# A nanobody against a RelE/ParE family toxin

The surface covered by this nanobody is formed mainly by two helical stretches of its target, a type II toxin-antitoxin system RelE/ParE family toxin, with neighboring strands and loops at the edge.

Target sequence: MDGGRYSIEIEPEVRLWLENIPAHHYKQVERIADLLAEQPTTLDEPHSRHLGGKLRELRFRLGDAHQRITYWLAPGRRVVLLTVFRKTRMREQAEVDRAHAAQRWCEAEHEAAAGHDLYSRDLKENR

Starting nanobody: QVQLQESGGGLVQPGGSLRLSCAASGTSVRNAVLGWYRQAPGKERELVASIMPRDRTYYAESVEGRFTISRDNVKNTLYLQMNSLKPEDTAMYYCRDDVFESWGQGTQVTVSS

Computed backbone of the complex, before any changes:
Amino acid sequence: MDGGRYSIEIEPEVRLWLENIPAHHYKQVERIADLLAEQPTTLDEPHSRHLGGKLRELRFRLGDAHQRITYWLAPGRRVVLLTVFRKTRMREQAEVDRAHAAQRWCEAEHEAAAGHDLYSRDLKENR
Amino acid sequence: QVQLQESGGGLVQPGGSLRLSCAASGTSVRNAVLGWYRQAPGKERELVASIMPRDRTYYAESVEGRFTISRDNVKNTLYLQMNSLKPEDTAMYYCRDDVFESWGQGTQVTVSS
Repeated sequence: MDGGRYSIEIEPEVRLWLENIPAHHYKQVERIADLLAEQPTTLDEPHSRHLGGKLRELRFRLGDAHQRITYWLAPGRRVVLLTVFRKTRMREQAEVDRAHAAQRWCEAEHEAAAGHDLYSRDLKENR
Repeated sequence: QVQLQESGGGLVQPGGSLRLSCAASGTSVRNAVLGWYRQAPGKERELVASIMPRDRTYYAESVEGRFTISRDNVKNTLYLQMNSLKPEDTAMYYCRDDVFESWGQGTQVTVSS
């Protein structure tokens, strides 16, 4: 291991969601995001799933809710968290399709970083 | 608490246009994740269009090129401009805040010759 981990960047959607969940759920999400940052390319089921193309999803529970955060591994050792949704029996394909659109928007703007509203959180404080 | 109120539905001929509105309170539309969903009789509710922060958008294939989602941050209102309407667009249309999981009451769109 070269001692590096990926940085976590959070799109505004995910930030808004994190700001509005209870503190104990926030701590759970931080722990899972830290795991992802430490194992970005090797994290797999049950914690992560490929959704096709460059899109992946982080899978976890918050209480009774089956939560999903979609992400992609961007150039420069970055994990970019794109969208968040609660899994239900209906609507999951629509959320996957929306996440693909978010990934394409995010990727198209990475070369024009001045126009991209980047948000990053330091997760090392919760060791 | 997030509250959403749809309006603008009605009866229109094929090829016609309508603009749906969704007035929001208890949240700002500026950086929200908002969507228009529709449910036709006997079918499941489906996502039609979504607007995400920085005005990034998603459209279902069935409406792309005909429908336009937008928002007015001053009026705190979400819109769906529906052009070139077809009978298969007939449905109850709902707006939703996807982060807070709040729904409006719906507005009926009927496309009939």

Numbering is sequential along each chain, with no antibody scheme applied. All structures and binding changes here are computed, and none is measured in the lab.

One target helix presents P12, E13, L16, W17 and N20. The other presents A94, E95, D97, R98, A101, A102, W105 and E109. The binder starts with CDR2 mostly along the second helix and CDR3 mostly along the first. Every mutation is in the binder, and each trial is compared with the parent sequence, meaning the best design up to that point.

## The CDR2 loop

Trial 1 assesses R54Y/R56Y/T57P, and the binder is predicted to fall far short of the parent sequence. In the parent, binder R54 and R56 form salt bridges with target E109, and R56 also reaches target E11 and W105. Tyrosines cannot supply that charge, and proline could disturb the backbone hydrogen bond from binder position 57 to W105. The variant has no reliable pose, so these explanations remain inferences.

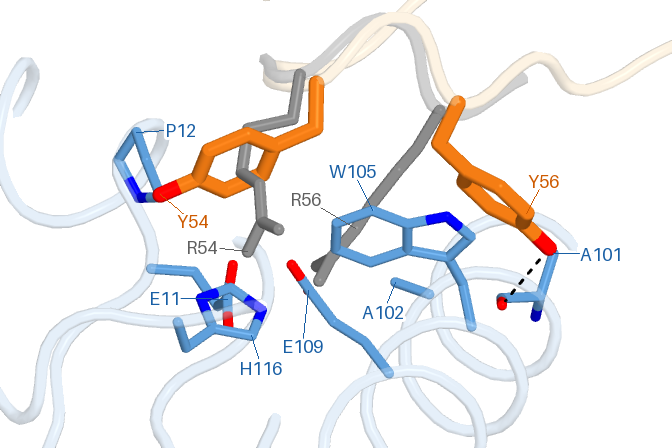
R56Y and R54Y near target E11, W105 and E109, with old side chains in gray, new ones in orange and target residues in blue. Throughout, dashed lines are the polar contacts of just the one model drawn; some don't hold up in repeat predictions, and the text doesn't count them.

## The center, around target E13 and R98

In trial 2, the modeled complex suggests that V33P/M52Y/D98Y tightens binding. In CDR1, binder P33 rests on target E13 as valine did. Binder M52 lay against target R98; Y52 keeps that contact, adds a hydrogen bond to it and reaches target W105. In CDR3, binder D98 sat near the like charge of target E95, whereas Y98 packs against target E13 and R98.

Relief of repulsion and added aromatic packing are plausible reasons, though no mutation is isolated. The pose also shifts: binder Y37 gains a hydrogen bond to target E95, and binder T57 loses its bond to W105. This variant becomes the parent sequence.

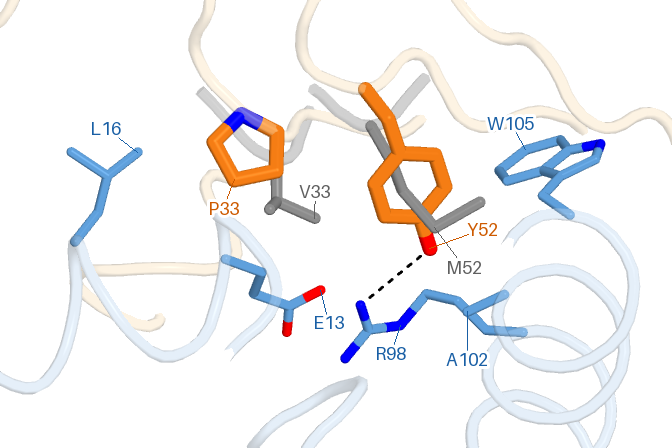
M52Y and V33P beside target E13, R98 and W105.

Binding under P53M/Y98A/V99F, trial 3, is predicted to be severely impaired. Binder P53 lay on target P12, Y98 on target E13 and R98, and V99 on target L16. The variant cannot be placed with confidence. Losing the ring at 98, loosening CDR2 and crowding L16 could each contribute.

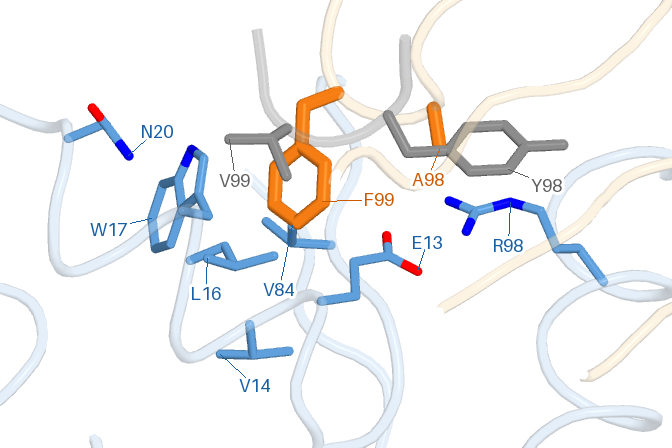
V99F and Y98A, with the variant laid onto the earlier design's pose, near target E13, L16, W17 and R98.

In trial 4, the binder bearing Y98R is expected to engage the target far less tightly than the parent sequence, and no dependable pose emerges. This single mutation shows that the position matters. Arginine might seem suited to target E13 or E95, but it removes the ring and probably brings positive charge close to target R98.

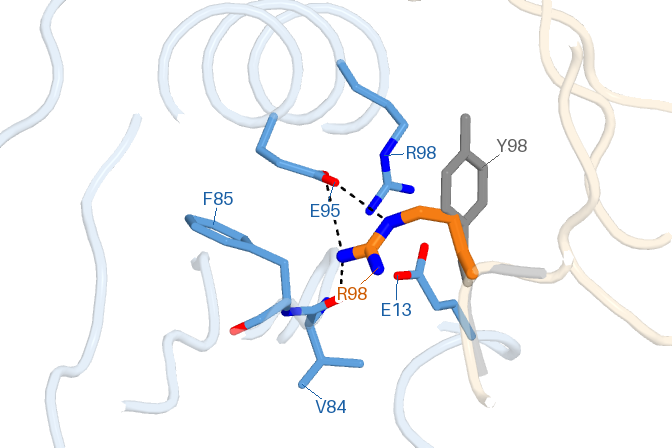
Y98R among target E13, E95 and R98.

Trial 5 assesses P33V/Y98E, and the computed binder greatly underperforms the parent sequence. Both original residues touched target E13, and the new contacts are uncertain. Glutamate may restore the repulsion from target E95 seen with the starting aspartate, but the loss of proline could matter too.

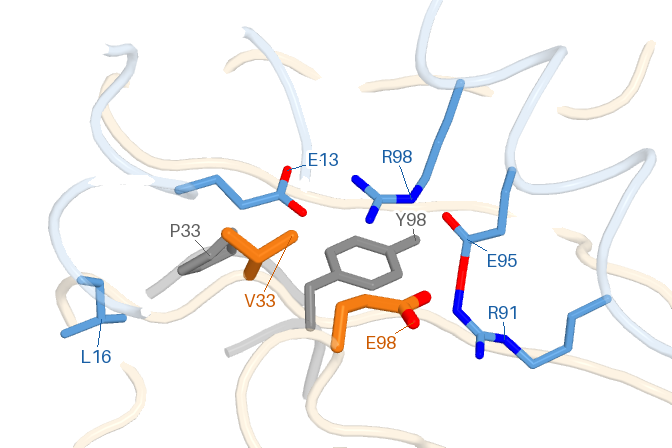
Y98E and P33V near target E13, E95 and R98.

## Beside target W105

The modeled complex in trial 6 suggests that T57L leaves binding about the same. Binder T57 only grazes target W105, and leucine does no more, so the extra hydrophobic bulk appears to find little use. Elsewhere, binder E44 gains a salt bridge with target R91 while binder Y37 loses its bond to target E95. The parent sequence stays.

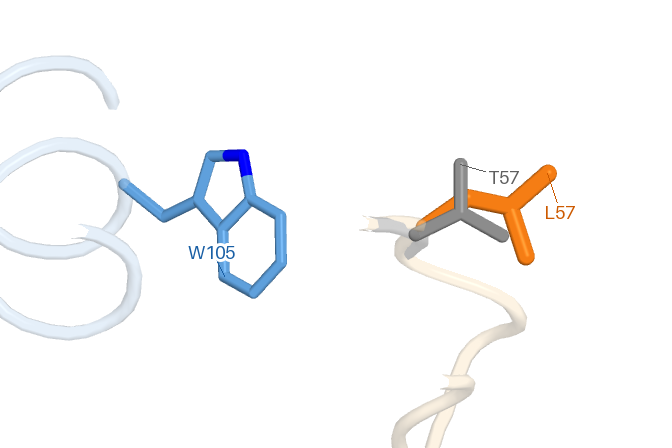
T57L next to target W105.

Under P33V/Y52R/Y98E in trial 7, predicted binding is heavily impaired. Binder V33 still touches target E13. R52 gives up the tyrosine's contacts with target R98 and W105 for a salt bridge with target E11 and packing on A102. Binder E98 loses the ring's packing and lies near the like-charged target E95. The new ion pair apparently cannot make up for these combined changes.

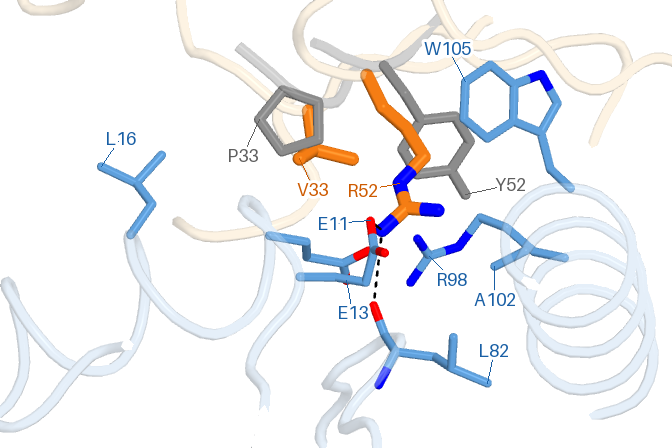
Y52R and P33V with target E11, E13, R98, A102 and W105.

The binder bearing T57V/Y98R/V99L, trial 8, is predicted to hold the target much more weakly than the parent sequence. Binder T57 made little contact, while Y98 lay on target E13 and R98, and V99 on target L16. No trustworthy pose shows what replaces this. Y98R gave a large drop alone, so little can be concluded about the other mutations.

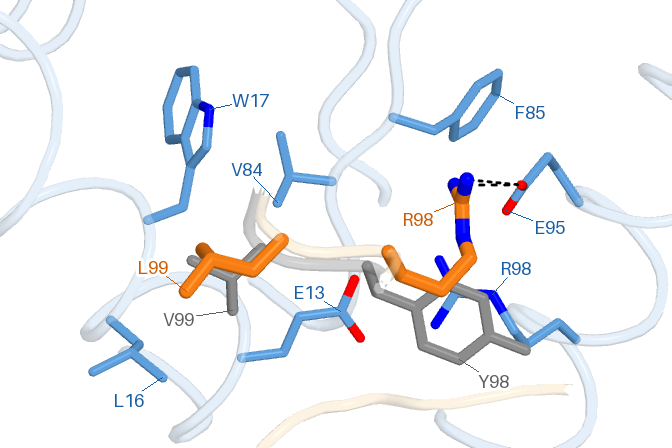
V99L and Y98R near target E13, L16, W17 and R98.

Trial 9 assesses R54P/R56S/T57D, and the binder is predicted to perform far below the parent sequence, with its placement unresolved. As in trial 1, the binder arginines that paired with target E109 are both gone. Here an aspartate also arrives near that acidic patch, and proline may reshape the loop.

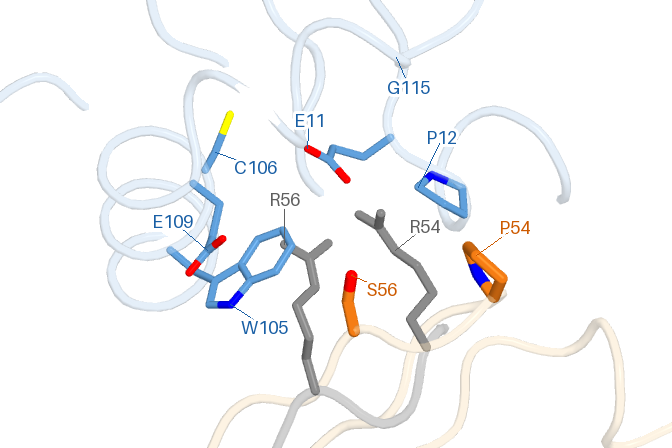
R56S and R54P near target E11, W105 and E109.

For trial 10, the modeled complex suggests that Y58W loosens binding. Binder Y58 packs on target A101 and W105, but tryptophan keeps only A101. Binder Y52 also loses its hydrogen bond to target R98 and its contact with W105. The larger ring may unsettle how CDR2 sits on the helix.

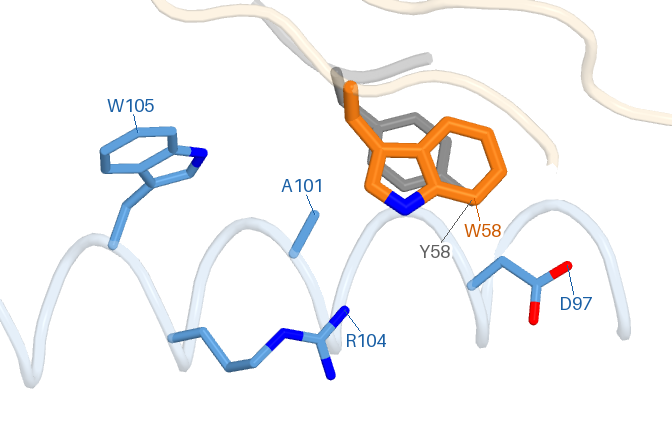
Y58W beside target D97, A101 and W105.

Predicted binding under Y52F, trial 11, is improved. Without the hydroxyl, binder position 52 loses its hydrogen bond to target R98, but the ring still packs on R98 and W105 and now meets target A101 and A102. Binder S50 also reaches R98, and T57 regains its backbone bond to W105, although binder Y37 loses its bond to target E95. A fully nonpolar ring seems to fit better over the small alanines. Y52F is carried into the parent sequence.

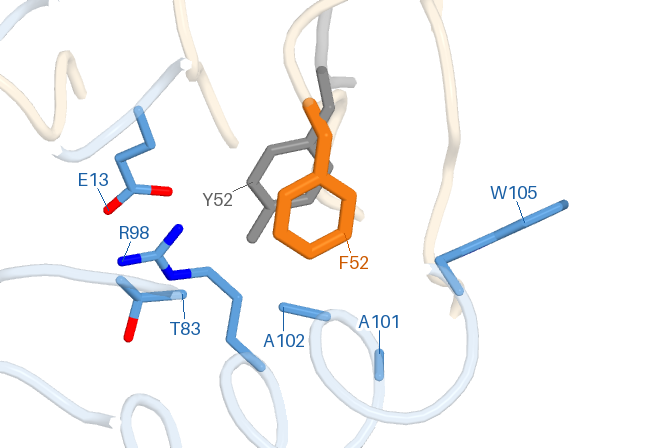
Y52F against target R98, A101, A102 and W105.

## The rim at target E109 and the neighboring CDR1

In trial 12, the binder bearing R54S is expected to engage the target about as tightly as the parent sequence. The salt bridge from binder R54 to target E109 disappears, and serine makes no lasting contact. Binder R56 remains available to E109, which may explain the tolerance. The mutation is not kept.

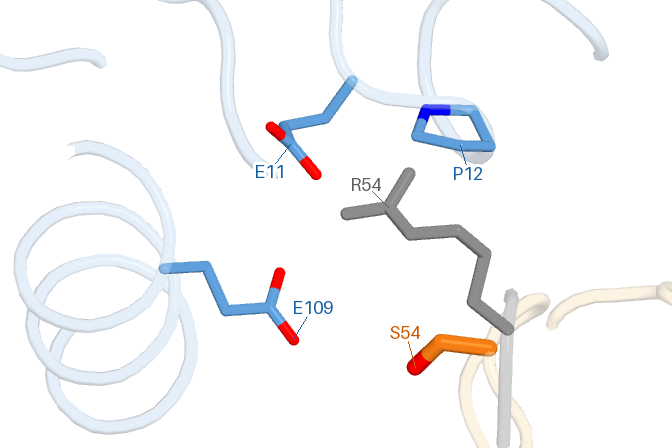
R54S near target E11, P12 and E109.

Trial 13 assesses P33R/F52Y, and the binder is computed to be far weaker than the parent sequence. Binder P33 lay on target E13 and F52 on the helix around target A102, but the variant yields no credible pose. Tyrosine at 52 supported a pose earlier, so suspicion falls on arginine at 33, which may be too large despite the nearby acid.

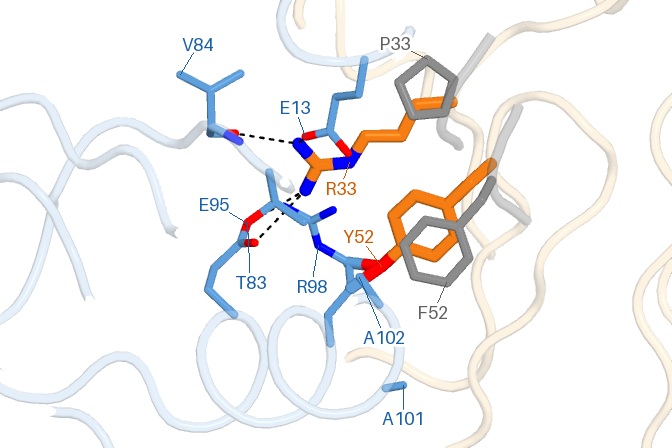
F52Y and P33R near target E13, R98, A101 and A102.

## The flanks, at target W105 and Q67

The modeled complex in trial 14 suggests that T57Y/E101Q strengthens binding. Binder Y57 keeps threonine's backbone hydrogen bond to target W105. In CDR3, binder E101 packed on target R86 and bonded to its backbone, whereas the neutral Q101 hydrogen-bonds to target Q67. Binder Y37 recovers its bond to target E95, and Y98 gains contact with target E13. These small rearrangements do not reveal which mutation helps. Both enter the parent sequence.

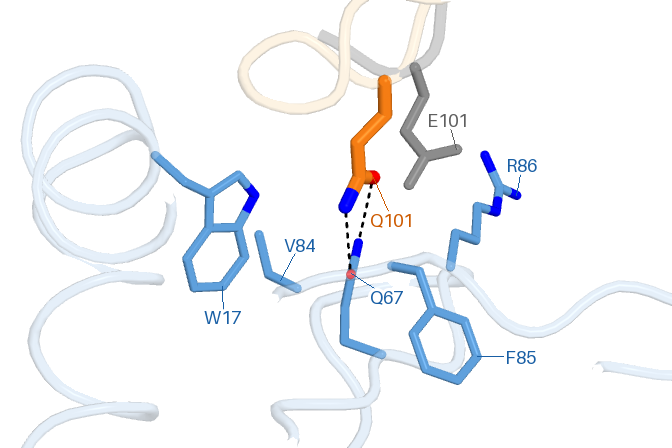
E101Q beside target Q67, F85 and R86.

## Across the helix faces

Binding under R54N/Y58M/Y98Q, trial 15, is predicted to be impaired. Binder N54 loses the salt bridge with target E109. M58 extends from target A101 to D97 and R98, while binder Q98 keeps target R98 but lets go of E13. Binder Y57 also loses its bond to target W105. Since serine was tolerated at 54, the lost rings are the likelier cause.

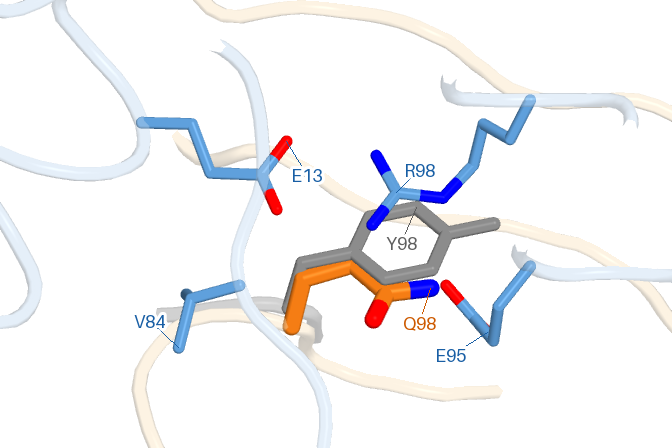
Y98Q near target E13, E95 and R98.

The binder bearing P33V/Y98D in trial 16 is expected to grip the target far less tightly than the parent sequence. Binder V33 still meets target E13, and D98 forms a salt bridge with target R98 but no longer packs on E13. Binder R96 ends up near the like charge of target R98, and the hydrogen bonds to target E95 and Q67 disappear. An ion pair here apparently does not replace the proline and tyrosine together.

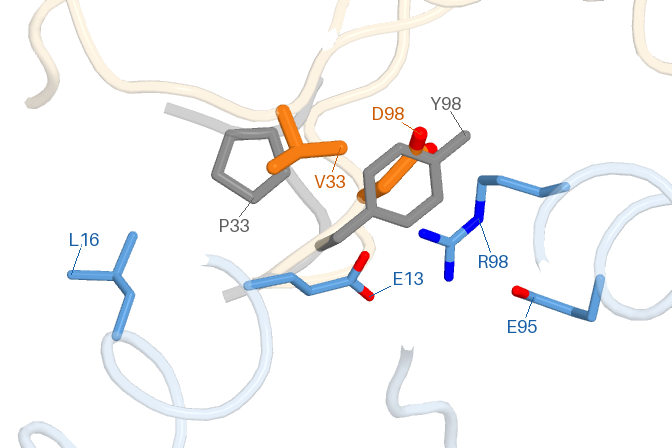
Y98D and P33V with target E13, E95 and R98.

Trial 17 assesses P33R/R54I, and the binder is predicted to trail the parent sequence by a wide margin. Binder R33 packs on target E13, as proline did, without forming a salt bridge. I54 gives up target E109, and binder R96 again approaches target R98. Together with trials 12 and 13, this points toward R33, although isoleucine at 54 is never tested alone.

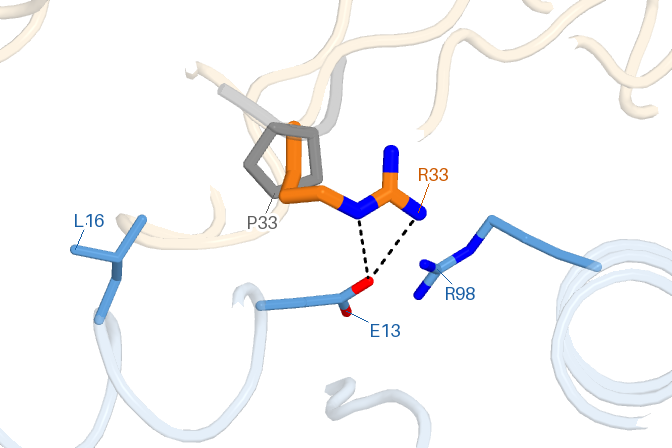
P33R near target E13, L16 and R98.

In trial 18, the modeled complex suggests that P33Y/V99F loosens binding sharply. Compact binder residues on target E13 and L16 give way to large rings, and the pose becomes uncertain. Crowding against this helix is a plausible cause.

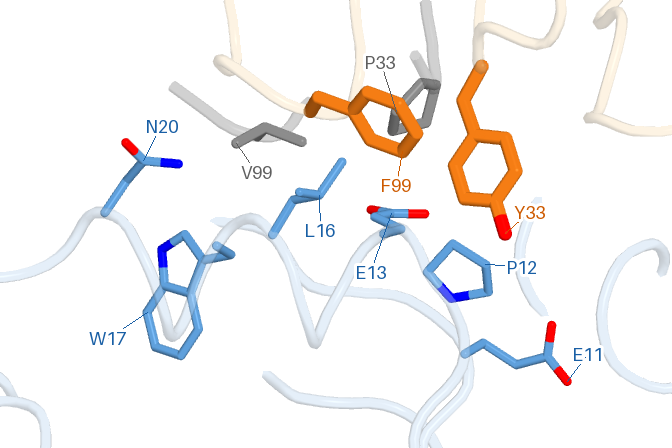
V99F and P33Y along target E13, L16, W17 and N20.

Under P33V/Y98D/Q101E, trial 19, predicted binding is greatly impaired. Binder V33 stays on target E13, D98 leaves E13 and forms a salt bridge with target R98, and binder E101 trades target Q67 for a salt bridge with R86. Binder F52 loses target A101, and Y37 loses target E95. The added ion pair does not rescue the mutations shared with trial 16.

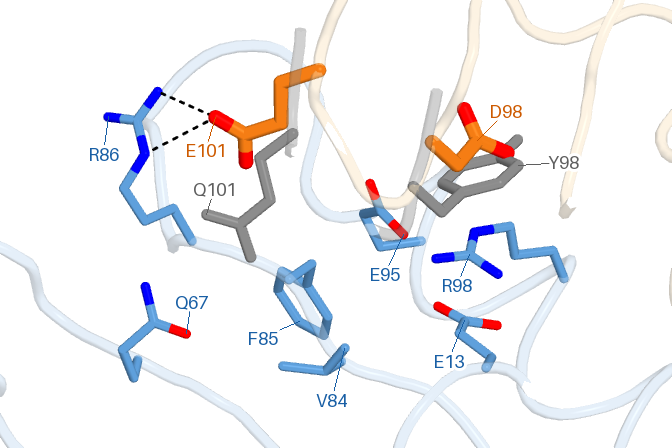
Y98D and Q101E near target Q67, R86, E95 and R98.

## What the target wants

The best design comes from trial 14. It carries V33P/M52F/T57Y/D98Y/E101Q and is predicted to bind far better than the start, with a confidently modeled interface.

Final nanobody: QVQLQESGGGLVQPGGSLRLSCAASGTSVRNAPLGWYRQAPGKERELVASIFPRDRYYYAESVEGRFTISRDNVKNTLYLQMNSLKPEDTAMYYCRDYVFQSWGQGTQVTVSS

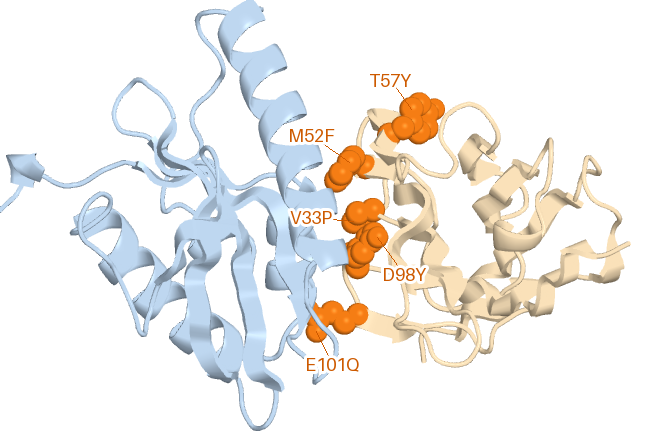
The whole final complex, with the target in pale blue, the binder in pale orange and side chains that differ from the start as orange spheres.

The predictions favor aromatic packing around target R98: phenylalanine at binder position 52, over target A101, A102 and W105, and tyrosine at binder position 98, against target E13 and R98. At binder 58, tyrosine is preferred to tryptophan. Compact P33 and V99 appear to suit target E13 and L16, though neither position is varied alone.

At the rim, the predictions favor keeping an arginine facing target E109. Binder R54 can give way to serine while R56 remains. Binder Y57 and Q101, bonding to target W105 and Q67, are favored as a pair.

The changes to avoid, by these predictions, are a charge at binder 98, bulky residues at 33, and removal of both CDR2 arginines, although most of that evidence comes from combined mutations. No variant that trades the central rings for salt bridges is predicted to bind as well as its parent sequence.